Scientist: The target is a DUF2442 domain-containing protein from unclassified Gammaproteobacteria.

Target sequence: MIAKVQDLKISASHEGIAEVLLTIKHDNGGLTQVPLDYFAITSLMESCQVESIEGIVGTEWDKVRDAIESSHNR

Starting nanobody, numbered sequentially along the chain: QVQLQESGGGLVQAGGSLRLSCAASGRISSIVVFGWFRQAPGKEREFVATILWKFPFTYYTDSVKGRFTISRDNAKNTVYLQMNSLKPDDTAVYYCAAKGRERDSSGNLKPYAYWGQGTQVTVSS

Colleague: All structures and binding outcomes here are computed predictions, and none is a measurement.

Scientist: What does L109K+Y112L do in CDR3?

Colleague: Predicted binding is weaker. In the parent, Leu109 rests against the target's Asp37 and Phe39, while Tyr112 covers target Gly16 and Ile17 and hydrogen-bonds to the Gly16 backbone. Leucine cannot make that bond, but the variant has no reliable pose, and either change could be responsible.

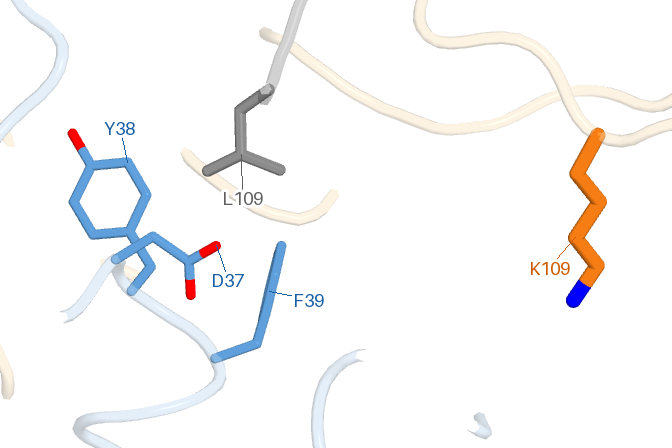
L109K near target Asp37, Tyr38 and Phe39, laid onto the parent's pose, with the old side chain gray, the new one orange and target residues blue. Here and below, any dashes link polar atoms that lie close in one sampled model; the description keeps to bonds found in a majority of the models.

Scientist: And Y59N+P111Q?

Colleague: The pair is expected to hurt badly. Tyr59 in CDR2 lies across target Ile10, Ser11, Ala12 and Ala18, while Pro111 in CDR3 only grazes target Ile17. Polar asparagine may suit that largely nonpolar patch poorly, though the variant's placement is uncertain and the changes cannot be separated.

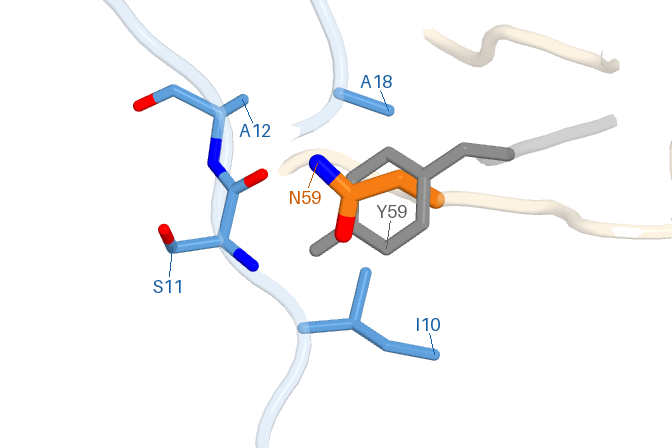
Y59N with target Ile10, Ser11, Ala12 and Ala18.

Scientist: What about R101Y?

Colleague: It is predicted to impair binding. Arg101 in CDR3 leans on the target's Phe39, close to the like charge of target Arg74. Removing that repulsion sounds attractive, but no dependable pose emerges to explain the loss.

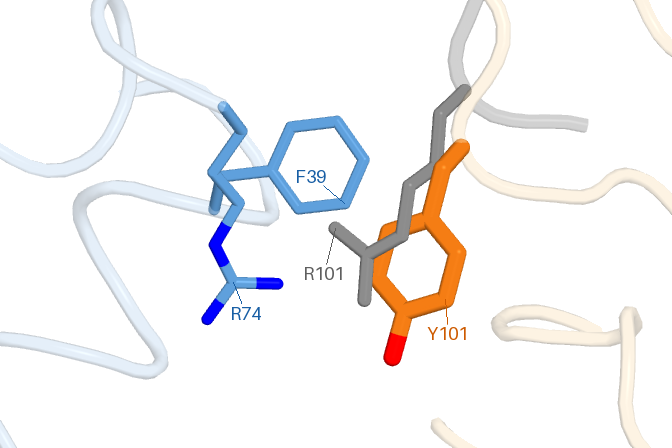
R101Y with target Phe39 and Arg74.

Scientist: Does A113D matter?

Colleague: Predicted binding is essentially unchanged. Neither side chain at this CDR3 position keeps a steady hold on the target. Elsewhere, the binder's Phe57 gains target Ile53, while its Lys99 and Arg101 lose target Ile17 and Phe39, respectively.

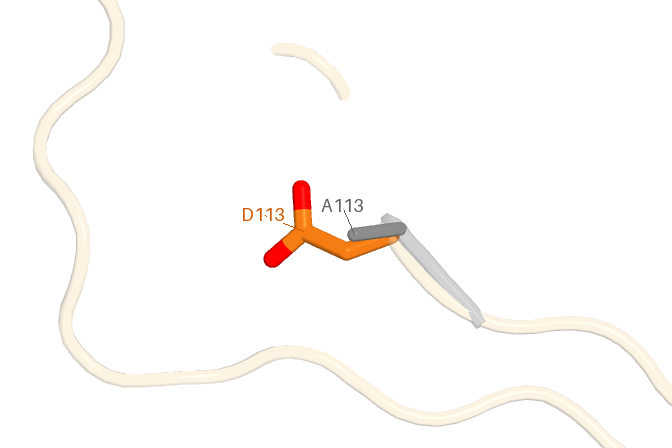
A113D, with the old binder laid onto the new pose and no target residue close enough to draw.

Scientist: How does R101S fare?

Colleague: Predicted binding is much weaker. Serine is probably too short to replace arginine against the target's Phe39, although the pose is too uncertain to tell. With either replacement, removing the charge is not enough.

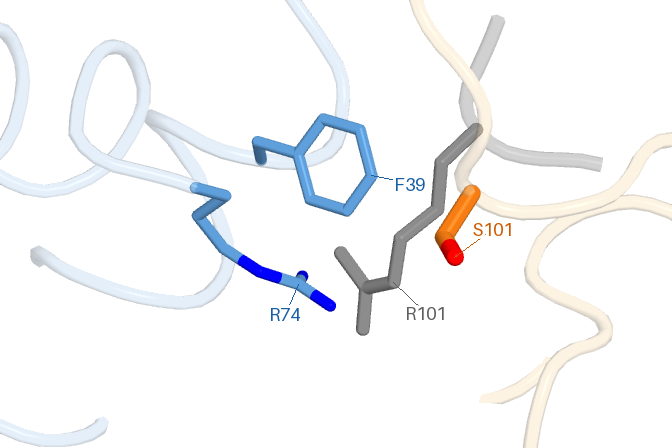
R101S with target Phe39 and Arg74.

Scientist: And Y59G+L109F?

Colleague: Together they are predicted to weaken binding sharply. Glycine leaves no side chain to cover the target's Ile10, Ala12 and Ala18, and phenylalanine adds bulk where leucine meets target Asp37 and Phe39. With no trustworthy pose, either remains suspect.

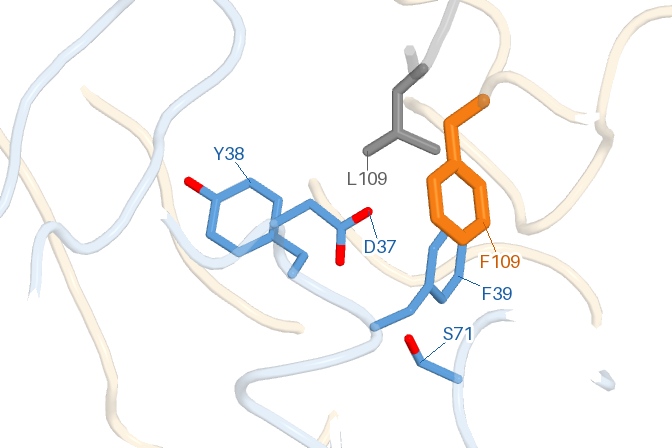
L109F with target Asp37, Tyr38, Phe39 and Ser71.

Scientist: What happens with F55V in CDR2?

Colleague: Predicted binding is greatly improved, and this becomes the parent. Valine touches the same target helix residues as phenylalanine: Thr42, Met45 and Glu46. Around it, the binder's Lys54 gains a salt bridge to Glu46, Pro56 reaches Met45, and Leu52 reaches target Ile41, although framework Phe47 loses target Ala12. The smaller side chain seems to let the loop settle against the helix.

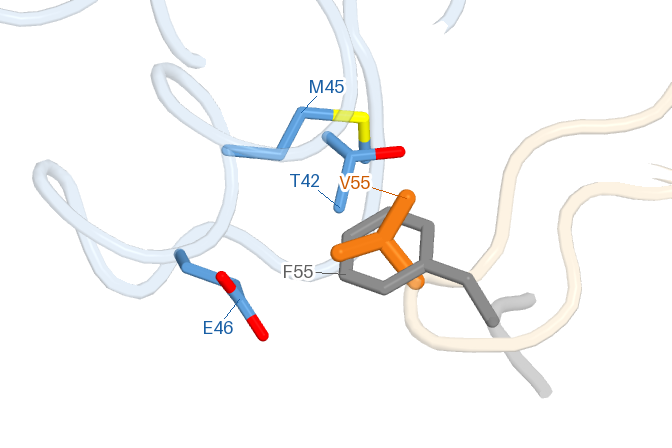
F55V with target Thr42, Met45 and Glu46.

Scientist: How about V32L in CDR1?

Colleague: That is expected to help, so it is carried forward. Valine touches only the target's Phe39, whereas the longer leucine also reaches Tyr38. Covering both rings plausibly outweighs the lost contact between binder Lys99 and target Ile17.

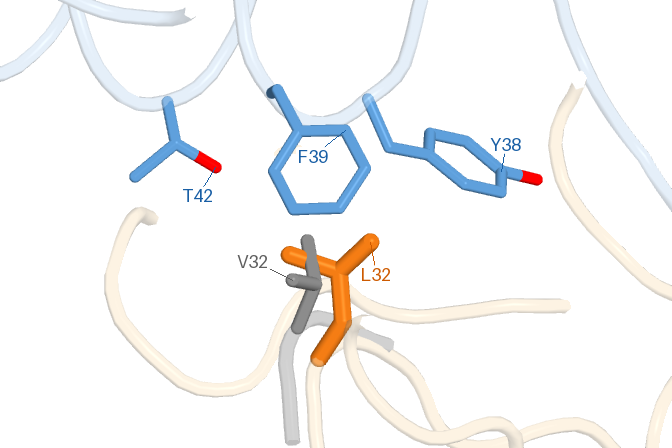
V32L with target Tyr38, Phe39 and Thr42.

Scientist: And L109R?

Colleague: Predicted binding is reduced. In this parent, Leu109 nestles against the target's Tyr38 and Phe39, and arginine keeps only Phe39. A compact hydrocarbon probably fits those rings better than a long, charged side chain.

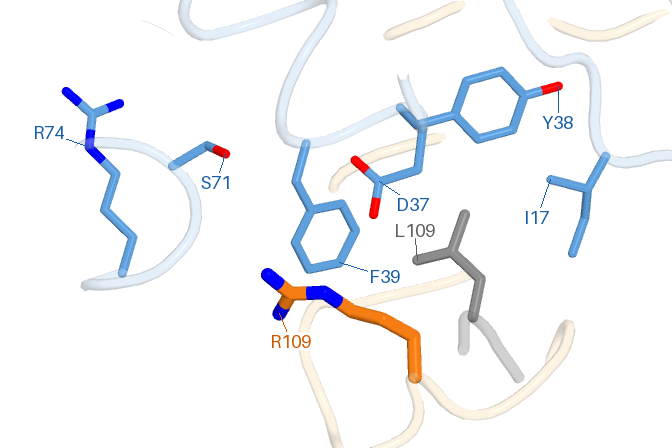
L109R with target Ile17, Asp37, Tyr38, Phe39, Ser71 and Arg74.

Scientist: What comes of V55A+F57W?

Colleague: Predicted binding is far weaker. Phe57 in CDR2 sits in a hydrophobic pocket formed by target Ile10, Ala18, Val20, Ile41 and Ile53. Tryptophan may overfill it, or alanine may cover too little of the helix at position 55. The variant cannot be placed reliably enough to say.

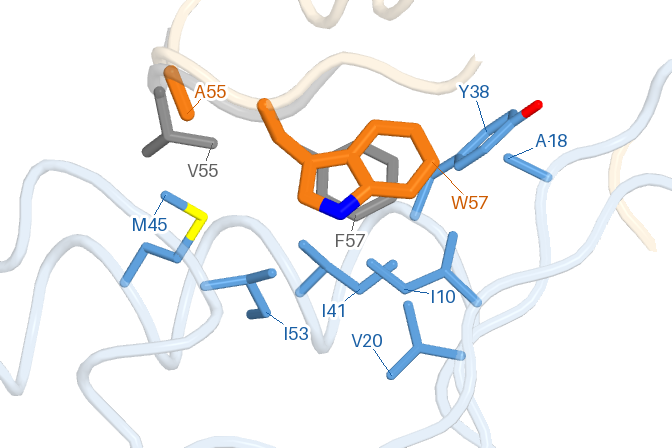
V55A+F57W with target Ile10, Ala18, Val20, Tyr38, Ile41, Met45 and Ile53.

Scientist: What about R101Y+Y112W?

Colleague: This pair is predicted to strengthen binding and becomes the parent. Tyr101 keeps arginine's contact with the target's Phe39. Trp112 hydrogen-bonds to the backbone of target Glu15, replacing tyrosine's bond to Gly16 and its packing against Gly16 and Ile17. Binder Leu32 gains target Thr42, and binder Thr50 touches and hydrogen-bonds to target Tyr38, while CDR2 loses target Ser11 and one hold on Ala18. R101Y alone was expected to hurt an earlier parent, but the background also differs, so neither change can take the credit.

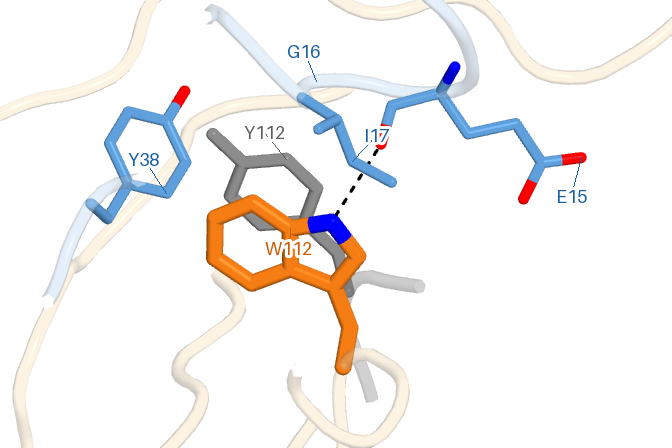
Y112W with target Glu15, Gly16, Ile17 and Tyr38.

Scientist: How does L32I compare?

Colleague: It is expected to hurt. Isoleucine keeps the target's Tyr38 and Phe39 but loses Thr42, perhaps because it branches nearer the backbone, as valine does. Binder Phe57 and Lys99 gain contacts, but Arg103 loses its hydrogen bond to the backbone of target Ser71.

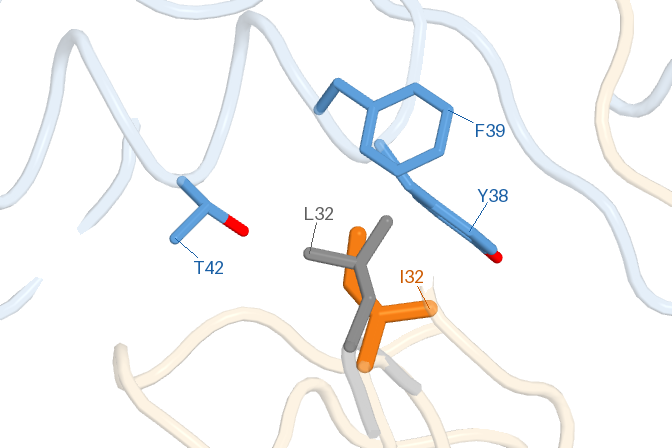
L32I with target Tyr38, Phe39 and Thr42.

Scientist: And A113D on this parent?

Colleague: Predicted binding stays about the same, and the parent stands. Position 113 still has no lasting target contact. Binder Phe57 picks up target Tyr38, while binder Leu32 lets go of target Thr42.

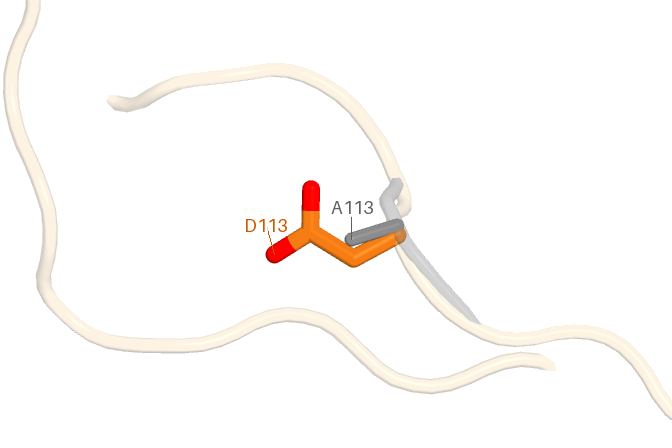
A113D, with no target residue near enough to draw.

Scientist: What does F57L do?

Colleague: It is predicted to weaken binding. Leucine retains the target's Ile41 and Ile53 but misses Ile10 and Val20, and binder Leu52 also loses Ile41. The pocket apparently needs the ring's reach to be filled.

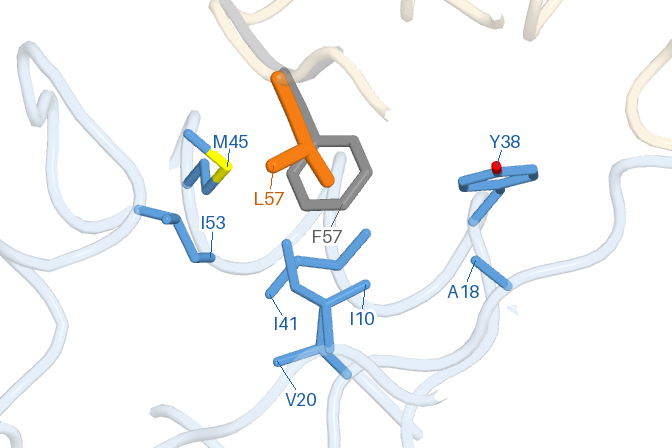
F57L with target Ile10, Ala18, Val20, Tyr38, Ile41, Met45 and Ile53.

Scientist: And L52M in CDR2?

Colleague: Predicted binding is reduced. Both side chains touch the target's Tyr38 and Ile41, so the contacts do not explain it. Methionine's greater flexibility is one possible cost.

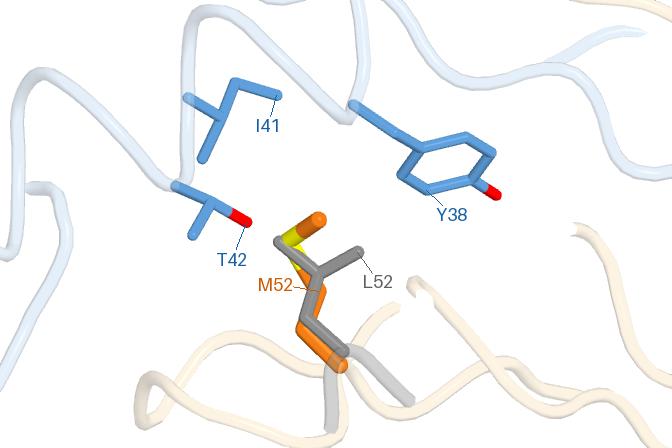
L52M with target Tyr38, Ile41 and Thr42.

Scientist: What happens with V55F?

Colleague: The reversal is predicted to impair binding. Phenylalanine still meets target Thr42, Met45 and Glu46, but binder Lys54 trades its Glu46 salt bridge for contact with Thr42, and binder Pro56 loses Met45. This supports the idea that the ring keeps its neighbors from their best positions.

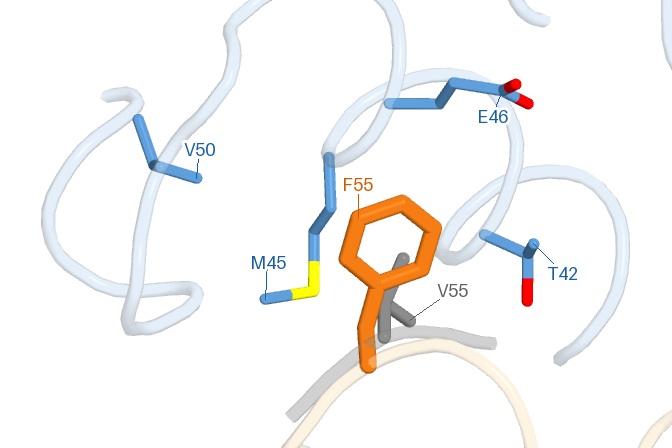
V55F with target Thr42, Met45, Glu46 and Val50.

Scientist: How about Y59V?

Colleague: It is predicted to improve binding, and it is kept. Valine only brushes the target's Ile10, Ala12 and Ala18, where tyrosine lies firmly. However, framework Phe47 now touches Ala12 and forms a backbone-to-backbone hydrogen bond with target His14. Less bulk may let the framework approach. Asparagine and glycine are also smaller, but they lack valine's hydrophobic side chain and came with other changes.

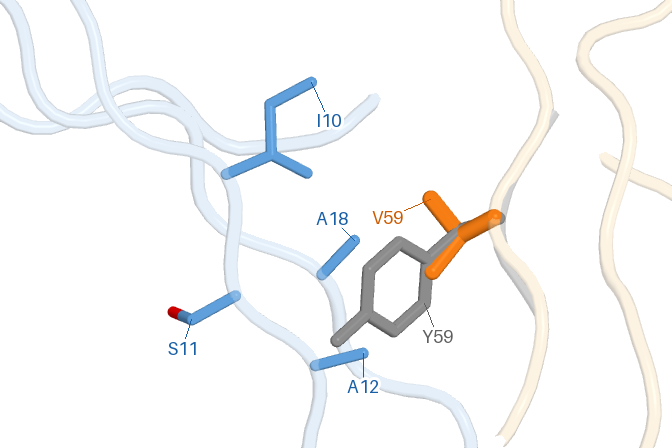
Y59V with target Ile10, Ser11, Ala12 and Ala18.

Scientist: And V33I+R103K?

Colleague: Predicted binding is weaker. In CDR1, Ile33 touches the target's Tyr38 just as valine does. In CDR3, Arg103 makes a salt bridge with target Asp37, hydrogen-bonds to Ser71 and touches Phe39 and His72, whereas lysine keeps only Phe39. Binder Phe47 and Thr50 also lose their hydrogen bonds, despite some new packing elsewhere. Losing arginine's branched array of donors is a plausible cause, though neither change appears alone.

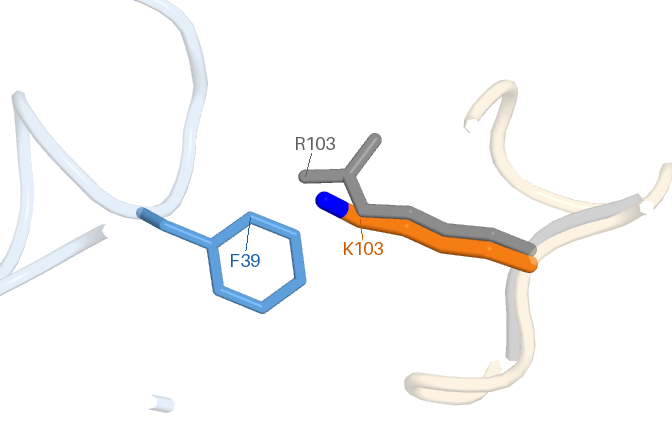
R103K with target Phe39, the old binder laid onto the new pose.

Scientist: Which design is best overall?

Colleague: The one carrying V32L+F55V+Y59V+R101Y+Y112W. Its predicted binding is far stronger than the starting nanobody's, and its interface is modelled with confidence.

Its sequence: QVQLQESGGGLVQAGGSLRLSCAASGRISSILVFGWFRQAPGKEREFVATILWKVPFTVYTDSVKGRFTISRDNAKNTVYLQMNSLKPDDTAVYYCAAKGYERDSSGNLKPWAYWGQGTQVTVSS

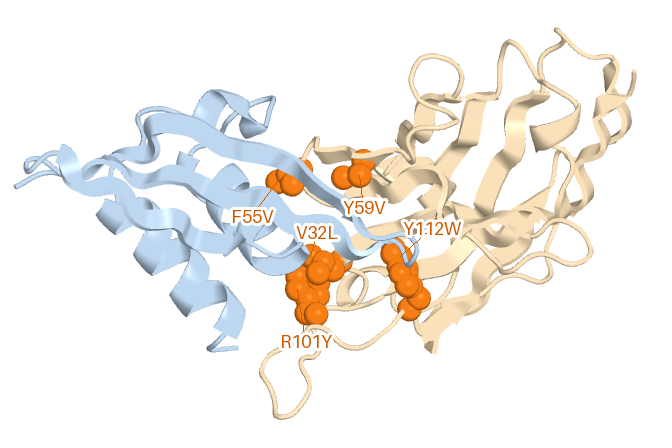
The final complex, with the target pale blue, the binder pale orange and side chains that differ from the start as orange spheres.

Scientist: What does this target want from a binder?

Colleague: The predictions favor hydrophobic side chains of the right shape. Around the target's Tyr38 and Phe39, that means leucine at binder positions 32, 52 and 109, supported by Val33 and a hydrogen bond from Thr50. The pocket lined by target Ile10, Val20, Ile41 and Ile53 suits phenylalanine at 57. Valine is favored at 55 and 59, apparently leaving room for binder Lys54 to pair with target Glu46 and binder Phe47 to meet the target's His14 backbone.

In CDR3, they favor keeping Arg103 for target Asp37 and Ser71, and taking Tyr101 and Trp112 as a pair, while position 113 accepts alanine or aspartate. They argue against large rings at 55 and 59, leucine at 57, methionine at 52, branching near the backbone at 32, serine at 101 and positive charge at 109.